Our target was a BON domain-containing protein from Acidimicrobiales, possibly just one domain of it. The site of interest spanned helices and neighboring loops, where aromatic side chains lay among charged ones.

Here is the target sequence: MRYEIHVDERIGASSSEWFDGMHITSGSEGTTIAGDVADQSALHGLLDRVRDFGLTVVSVTRVDPDPKERS

We began with this antibody Fv: VH: QVQLQQSGAEVKKPGSSVKVSCKASGGSVNRGVVSWVRQAPGQGLEWMGGIIRTRGTANYAQKFQGRVTITADESTSTAYMELSSLRSEDTAVYYCAQPRLTDLFNDYWGKGTLVTVSS VL: SYVLTQPPSASGTPGQRVAISCSGSNSKVLSRGVHWYQQLPGAAPKLLIYSNNKRPSGVPDRFSGSNSGTSASLAISRLQSEDEADYYCAAYGDNPSVMVFGGGTKVTVL

This is the structural model for those sequences.
Amino acid sequence: MRYEIHVDERIGASSSEWFDGMHITSGSEGTTIAGDVADQSALHGLLDRVRDFGLTVVSVTRVDPDPKERS
Amino acid sequence: QVQLQQSGAEVKKPGSSVKVSCKASGGSVNRGVVSWVRQAPGQGLEWMGGIIRTRGTANYAQKFQGRVTITADESTSTAYMELSSLRSEDTAVYYCAQPRLTDLFNDYWGKGTLVTVSS
Amino acid sequence: SYVLTQPPSASGTPGQRVAISCSGSNSKVLSRGVHWYQQLPGAAPKLLIYSNNKRPSGVPDRFSGSNSGTSASLAISRLQSEDEADYYCAAYGDNPSVMVFGGGTKVTVL
């Protein structure tokens, strides 16, 4: 499943390896960390990493609203 | 602009304790993670321990278990490392390090705090 | 239980290439990525290479890194007198506050 995690802080794409290599997009409204997440354990691991760096979670969104079986 | 400001040099007697502070200032410092590293004269870098503020507990190198306590005060953006039962081989420069906000692999280091242990 | 091992010294003349090895005590320590710090005399360490081969902004391209899985290497091409420093390899644990350093390599420019 694809997820988007939005945080208030601006973090650069160079930090992606702390977040399992997920895609990082930064702008004036903060940062989106996005990509495929294997399971709920992986999702919680990403959120734990966000918390470890003291980042402020704005939203966690699953972005595939249609039930499609993709890798 | 951005500084990890460490407390000043100290001269200590064997058997005593030292508490070194590390205050982060500026908007580009990530305050969630602090690492403490020391360097004895002519020696290499030695990780002592670190803290993740949101977890409230620290991790310590086995060598320092029982003698080191790392804490953080979120309200002042200050981390502390306390080393007890000091010996002459604890004479070293003590550094703090914290990630940059915008590049979490790149870090800021304090200038170091010289602790000298002598009778 | 992680140990990173480096040669204690390396040397070269200006314009030459110097390489510094970093080997891990177990098969997993290098697979997490290796980072390199430069420490100029009297200064705090500065990140030079991260995640095996990536340079922070401002680090010259004559510094490069690699990781073969059993050994990592830092290379300094076109060696200059200001490259005379101590160099440390480092790795993070799963916990970002946990680090391990190699013993350091003193680079001398002859």
């Amino acid at each position: 499943m694809r997820y988007e995690i939005h945080v208030d802080e601006r973090i650069g794409a160079s930090s992606s390896e702390w977040f399992d290599g997920m895609h990082i997009t930064s702008g004036s409204e903060g940062t989106t960390i996005a990509g495929d997440v294997a399971d709920q354990s992986a999702l919680h691991g990403l959120l734990d990493r966000v918390r470890d760096f003291g980042l402020t979670v704005v939203s966690v969104t699953r972005v595939d609203p249609d039930p499609k079986e993709r890798s | 602009q951005v500084q990890l400001q460490q407390s000043g040099a100290e001269v200590k007697k064997p058997g005593s304790s030292v508490k070194v502070s590390c205050k982060a200032s500026g908007g580009s410092v990530n305050r969630g993670v602090v690492s403490w590293v020391r360097q004895a004269p002519g020696q290499g870098l030695e990780w002592m321990g670190g803290i993740i503020r949101t977890r409230g507990t620290a991790n310590y190198a086995q060598k320092f278990q029982g003698r080191v306590t790392i804490t953080a005060d979120e309200s002042t953006s200050t981390a502390y490392m306390e080393l007890s039962s000091l010996r002459s081989e604890d004479t070293a420069v003590y550094y703090c390090a914290q990630p940059r906000l915008t590049d979490l692999f790149n870090d800021y280091w304090g200038k170091g705090t010289l602790v000298t242990v002598s009778s | 239980s992680y140990v990173l091992t480096q040669p204690p010294s390396a040397s070269g003349t200006p314009g030459q290439r110097v390489a510094i090895s970093c080997s891990g005590s177990n098969s997993k320590v290098l697979s997490r990525g290796v980072h390199w710090y430069q420490q100029l005399p009297g200064a705090a360490p500065k990140l030079l290479i991260y995640s095996n081969n990536k340079r922070p902004s401002g680090v010259p391209d004559r510094f490069s890194g690699s990781n073969s899985g059993t050994s990592a290497s830092l290379a300094i091409s076109r060696l200059q007198s200001e490259d005379e420093a101590d160099y440390y390899c480092a790795a993070y644990g799963d916990n970002p506050s946990v680090m391990v350093f190699g013993g350091g390599t003193k680079v001398t420019v002859l």

Numbering runs sequentially along each chain, without an antibody scheme. Binder residues carry the prefix VH or VL, and unprefixed residues are the target's. At the outset, CDR-H3 reached from E9 to F19 and across to F53, CDR-H2 faced R51 and D52, and CDR-L3 lay against W18 and F53.

A script chose the mutations, and each candidate was compared with the template, the best design up to that point. All structures and changes in binding came from a computer model assessing predicted interfaces, and none was measured.

## Candidate 1: VH D103→F

We started in CDR-H3, where phenylalanine replaced an aspartate that hydrogen-bonded to S14. Predicted binding was much weaker. The model could not place this candidate reliably, so there were no new contacts to inspect. Phenylalanine's side chain cannot make that hydrogen bond, and its bulk may have added to the cost.

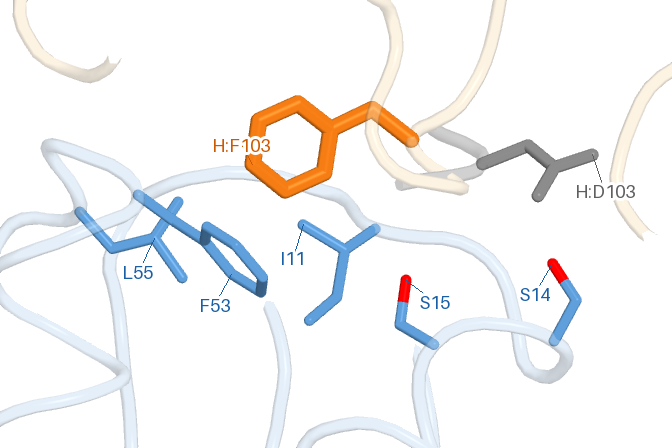
VH D103→F, with the old side chain in gray, the new one in orange, and target residues I11, S14, S15, F53 and L55 in blue. Only one of the repeated predictions is pictured each time, with dashes for its possible hydrogen bonds; the text goes by what most predictions agree on, which may be fewer bonds.

## Candidate 2: VH P99→Y

In the same loop, a proline resting against F53 became tyrosine. Predicted affinity fell sharply. The tyrosine still touched F53, but VH V33 no longer did, and VH L104 lost its packing against F19 and its backbone hydrogen bond to W18. The larger ring, or the loss of proline's rigidity, probably disturbed the loop's fit.

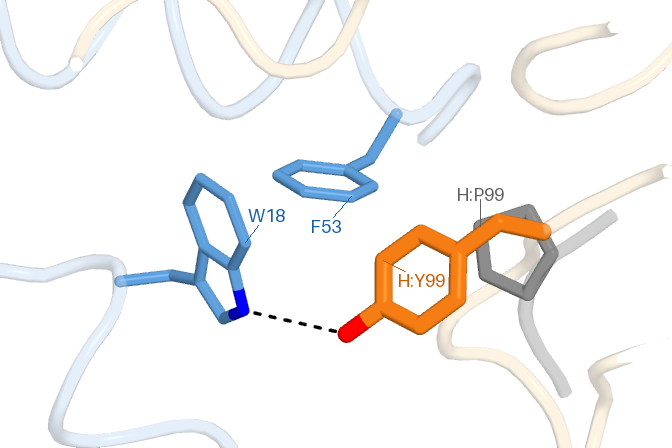
VH P99→Y beside target residues W18 and F53.

## Candidate 3: VH G32→A

This mutation added a methyl group to a CDR-H1 glycine that only grazed D52, F53 and G54. The result was far weaker predicted binding.

The alanine met F53, as did VH L101 and VH T102, while VH L104 reached E9. However, VH V33 and VH P99 left F53, and VH T102 lost its backbone bond to G12. Apparently even a methyl could not fit without rearranging the interface.

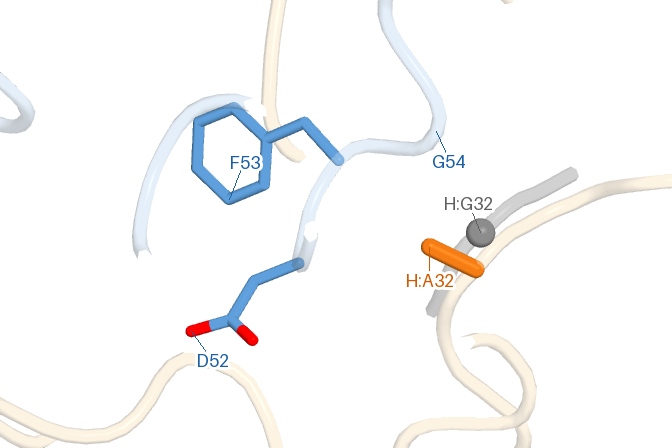
VH G32→A with target residues D52, F53 and G54.

## Candidate 4: VH L104→F

Here phenylalanine replaced a CDR-H3 leucine that nestled against S15, F19 and F53 and hydrogen-bonded through its backbone to S15 and W18. Predicted affinity was lower.

The ring lay against E9, I11 and L55 instead, without those hydrogen bonds. VH L101 picked up F53, VH V33 and VH P99 lost it, and the bond from VH T102 to G12 disappeared. This suggested that the larger side chain forced a different seating.

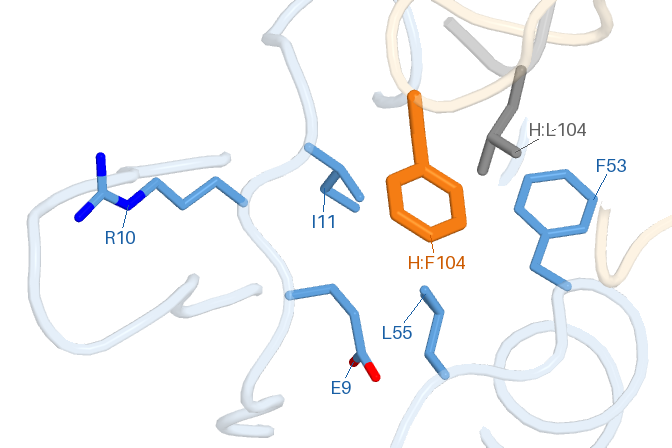
VH L104→F near target residues E9, I11, F53 and L55, with the old binder superimposed on the new pose.

## Candidate 5: VH N30→F

Back in CDR-H1, an asparagine that hydrogen-bonded to the backbone of F53 became phenylalanine. Predicted binding was essentially unchanged, and the template stayed. The ring found no lasting partner on the target, so the original hydrogen bond probably contributed little.

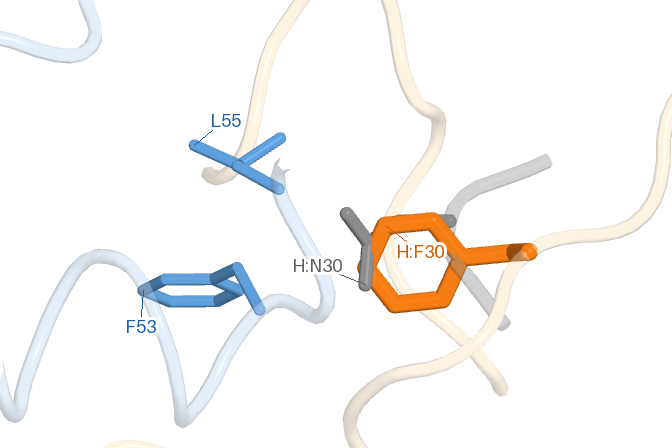
VH N30→F with target residues F53 and L55.

## Candidate 6: VH I52→Y

Next, tyrosine took the place of a CDR-H2 isoleucine that leaned on the target's D52. This candidate had much lower predicted affinity. No dependable pose emerged, leaving us to guess that the long aromatic side chain needed more room than was available.

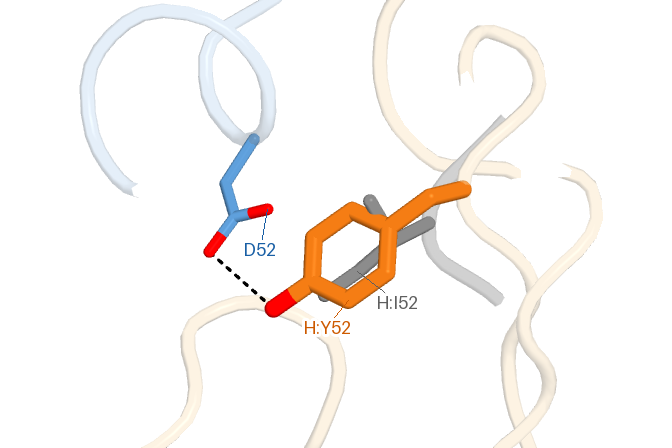
VH I52→Y beside target residue D52.

## Candidate 7: VL N95→S

On the light chain, a CDR-L3 asparagine with no persistent target contact was shortened to serine. Predicted binding was stronger, and this candidate became the template. The serine made no persistent contact either, so the contacts did not explain the gain. An effect on loop shape was one possibility.

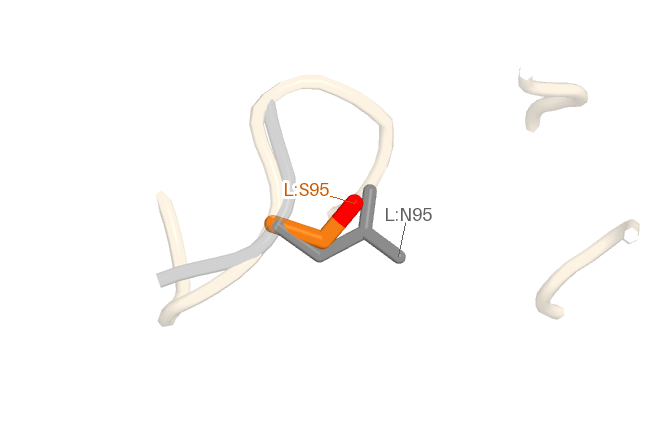
VL N95→S, with no target residue near enough to be drawn.

## Candidate 8: VH T54→E / VH P99→D

This pair introduced two acids. VH T54, in CDR-H2, had touched R51 and hydrogen-bonded to its backbone, while VH P99 had rested on F53. Predicted affinity dropped steeply.

The model gave no trustworthy arrangement of the complex. A charge beside the nonpolar F53 ring could have been costly, as could glutamate near D52, but the two effects could not be separated.

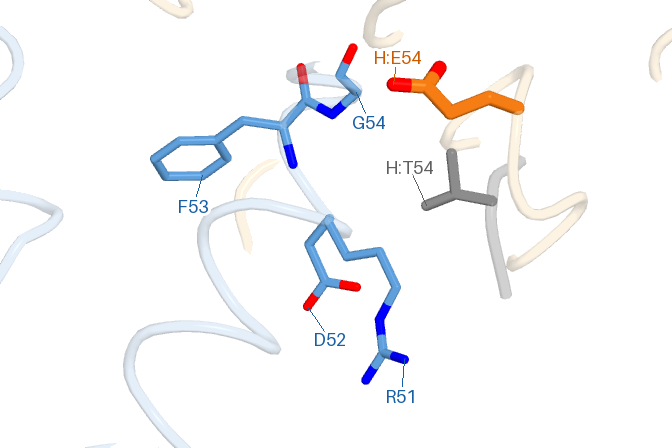
VH T54→E with target residues R51, D52, F53 and G54.

## Candidate 9: VH L104→H / VL Y92→L

Histidine replaced the leucine lying against S15, F19 and F53, and leucine replaced a CDR-L3 tyrosine that contacted W18. Together they made predicted binding far weaker. Again the pose was uncertain. A polar ring in a largely hydrophobic spot, the loss of an aromatic partner for W18, or both may have been responsible.

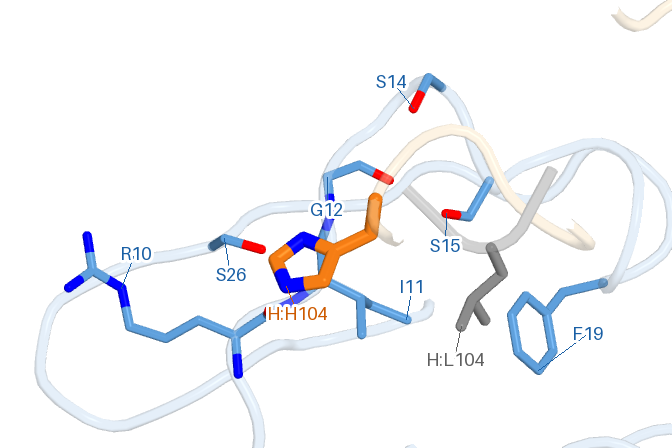
VH L104→H near target residues I11, G12, S14, S15 and F19, with the variant superimposed on the earlier design's pose.

## Candidate 10: VH T54→H / VL D94→Y

The threonine at R51 now became histidine, while a CDR-L3 aspartate, whose backbone hydrogen-bonded to R49, became tyrosine. Predicted affinity was much lower.

Histidine kept the bond to the R51 backbone but not the packing, and tyrosine merely brushed W18, with no bond to R49. VH V33 and VH P99 came off F53, and VH L101 moved from E9 to F53. Either mutation could have caused this apparent shift.

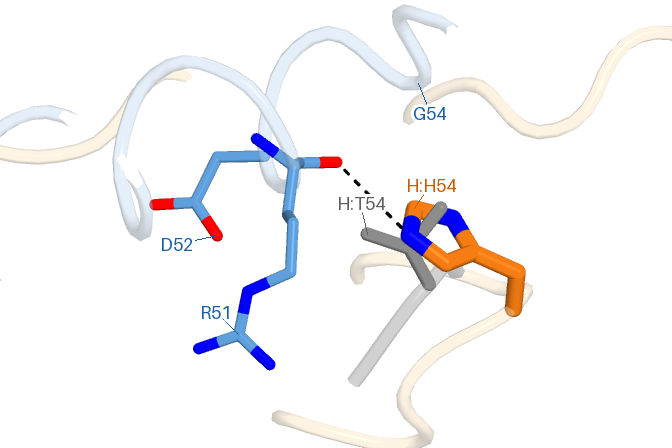
VH T54→H with target residues R51, D52 and G54.

## Candidate 11: VH T102→E

Glutamate replaced the CDR-H3 threonine that shared a backbone-to-backbone hydrogen bond with G12. Predicted affinity was higher, and the mutation joined VL N95→S in the template.

The same bond remained and no new contact appeared. Longer-range attraction to nearby R10 might have helped, but the contacts themselves offered no explanation.

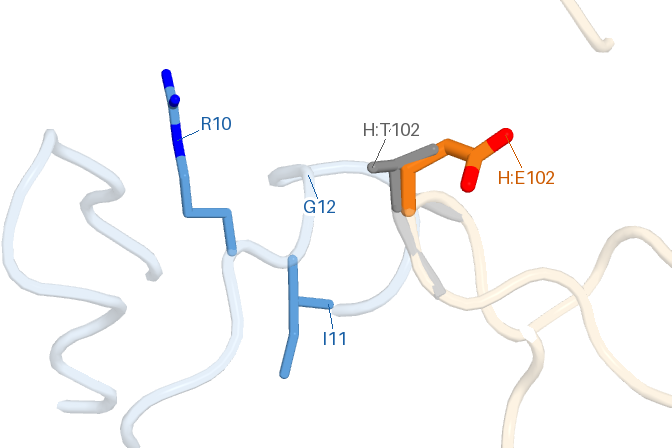
VH T102→E beside target residues R10, I11 and G12.

## Candidate 12: VH L104→I / VL Y50→R

In this template, VH L104 touched I11 along with its earlier partners, and the framework residue VL Y50 lay against S14. They became isoleucine and arginine, respectively. Predicted binding weakened greatly.

Isoleucine retained only F53 and lost the backbone bonds, arginine scarcely reached S14, and VH V33 left F53. Isoleucine branches closer to the backbone than leucine and may have fitted poorly, although the arginine could also have been at fault.

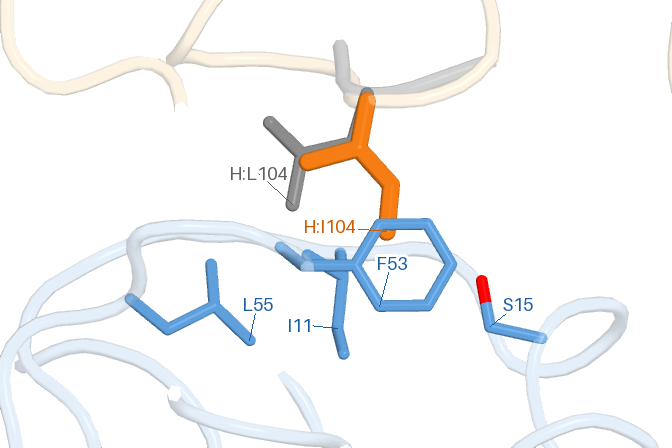
VH L104→I near target residues I11, S15, F53 and L55, with the old binder superimposed on the new pose.

## Candidate 13: VH V33→L

This mutation lengthened the CDR-H1 valine that touched F53. Predicted affinity stayed about level, so the template kept valine. Leucine traded the F53 contact for a backbone-to-backbone hydrogen bond with D52. Perhaps the exchange was even, or perhaps the valine's contact had mattered little in itself.

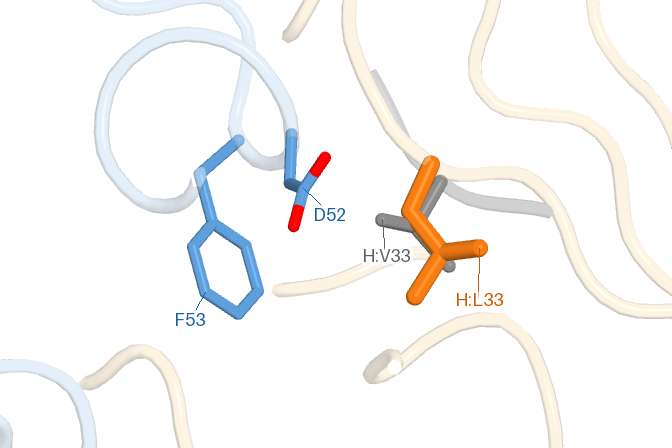
VH V33→L with target residues D52 and F53.

## Candidate 14: VH R55→Y / VL R32→L

Two arginines changed at once. VH R55, in CDR-H2, had formed salt bridges with D48 and D52, also touching D48 and bonding to its backbone. VL R32, in CDR-L1, had sat near the similarly charged R49. Predicted binding came out stronger, and both mutations entered the template.

Tyrosine preserved the bond to the D48 backbone and engaged R51 and D52 through both hydrogen bonds and packing. Leucine settled against E17 and W18. Relief of charge repulsion and the new contacts plausibly outweighed the lost salt bridges, though neither mutation was tested alone.

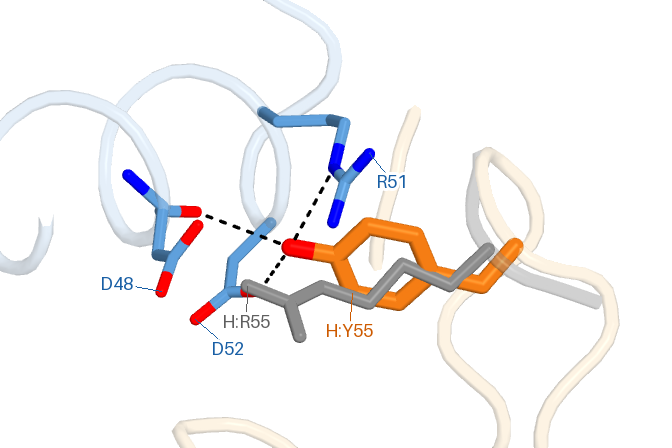
VH R55→Y with target residues D48, R51 and D52.

## Candidate 15: VH N30→S

We returned to the CDR-H1 asparagine, which by now lay against F53 as well as bonding to its backbone. With serine there, predicted binding hardly moved, and the mutation was not kept. Like phenylalanine before it, serine held no stable contact, reinforcing the idea that this position contributed little.

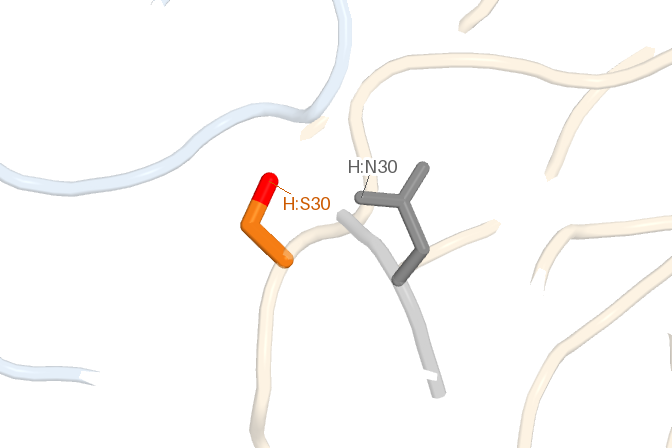
VH N30→S, with the old binder superimposed on the new pose and no target residue close enough to show.

## Candidate 16: VH D103→N / VL S97→T

The aspartate bonded to S14 became its neutral amide, and a CDR-L3 serine without a regular target partner became threonine. Predicted affinity was far lower.

Asparagine touched S14 without the hydrogen bond and bonded through its backbone to W18, while threonine stayed unengaged. New hydrogen bonds linked VH L101 to G12 and VL Y50 to S14, and VH L104 packed against W18. Meanwhile, VH Y55 lost its bond to D48, VH L104 its bond to S15, and VH L101 its contact with E9. Alongside VH D103→F, this pointed to a need for aspartate, though an effect of the threonine could not be excluded.

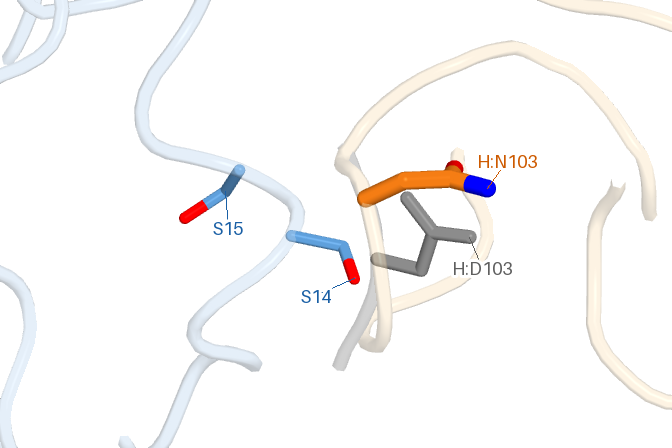
VH D103→N beside target residues S14 and S15.

## What the predictions favored

The best design was candidate 14, carrying VH R55→Y / VH T102→E / VL R32→L / VL N95→S. Its predicted binding was much stronger than the starting design's, and its interface was modelled with confidence.

Here is its sequence: VH: QVQLQQSGAEVKKPGSSVKVSCKASGGSVNRGVVSWVRQAPGQGLEWMGGIIRTYGTANYAQKFQGRVTITADESTSTAYMELSSLRSEDTAVYYCAQPRLEDLFNDYWGKGTLVTVSS VL: SYVLTQPPSASGTPGQRVAISCSGSNSKVLSLGVHWYQQLPGAAPKLLIYSNNKRPSGVPDRFSGSNSGTSASLAISRLQSEDEADYYCAAYGDSPSVMVFGGGTKVTVL

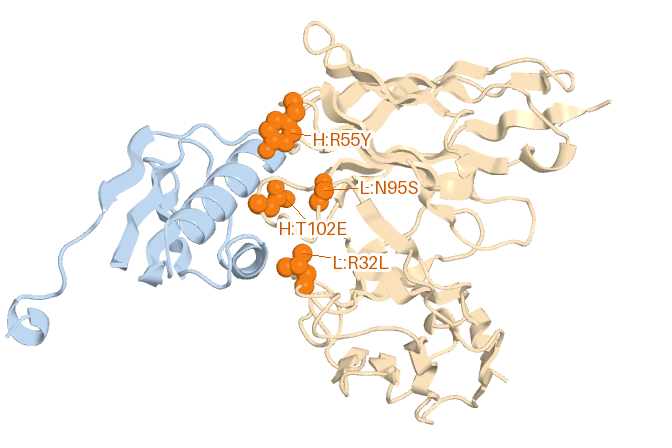
The whole final complex, with the target in pale blue, the binder in pale orange, and side chains that differ from the start as orange spheres.

So what did this target want? The predictions favored a closely fitted CDR-H3, with leucine at VH 104 against I11, S15, F19 and F53, aspartate at VH 103 bonding to S14, and glutamate at VH 102, whose backbone paired with G12. Nonpolar and aromatic partners covered the target's rings: VH P99 and VH V33 at F53, VH F105 and VL Y92 at W18, and VL P96 at both.

Around that core, the predictions preferred tyrosine at VH 55 together with leucine at VL 32 over two arginines, on a surface that already carried R49 and R51. VH T54 held the R51 backbone, VL K54 formed a salt bridge with E17, and serine was favored at VL 95 for no visible reason.

The predictions argued against added bulk at VH 32, VH 52, VH 99 and VH 104, and against giving up the aspartate at VH 103, whereas VH 30 and VH 33 tolerated the changes tried. In these models, new contacts were generally a poor bargain when they came at the expense of CDR-H3's existing backbone hydrogen bonds.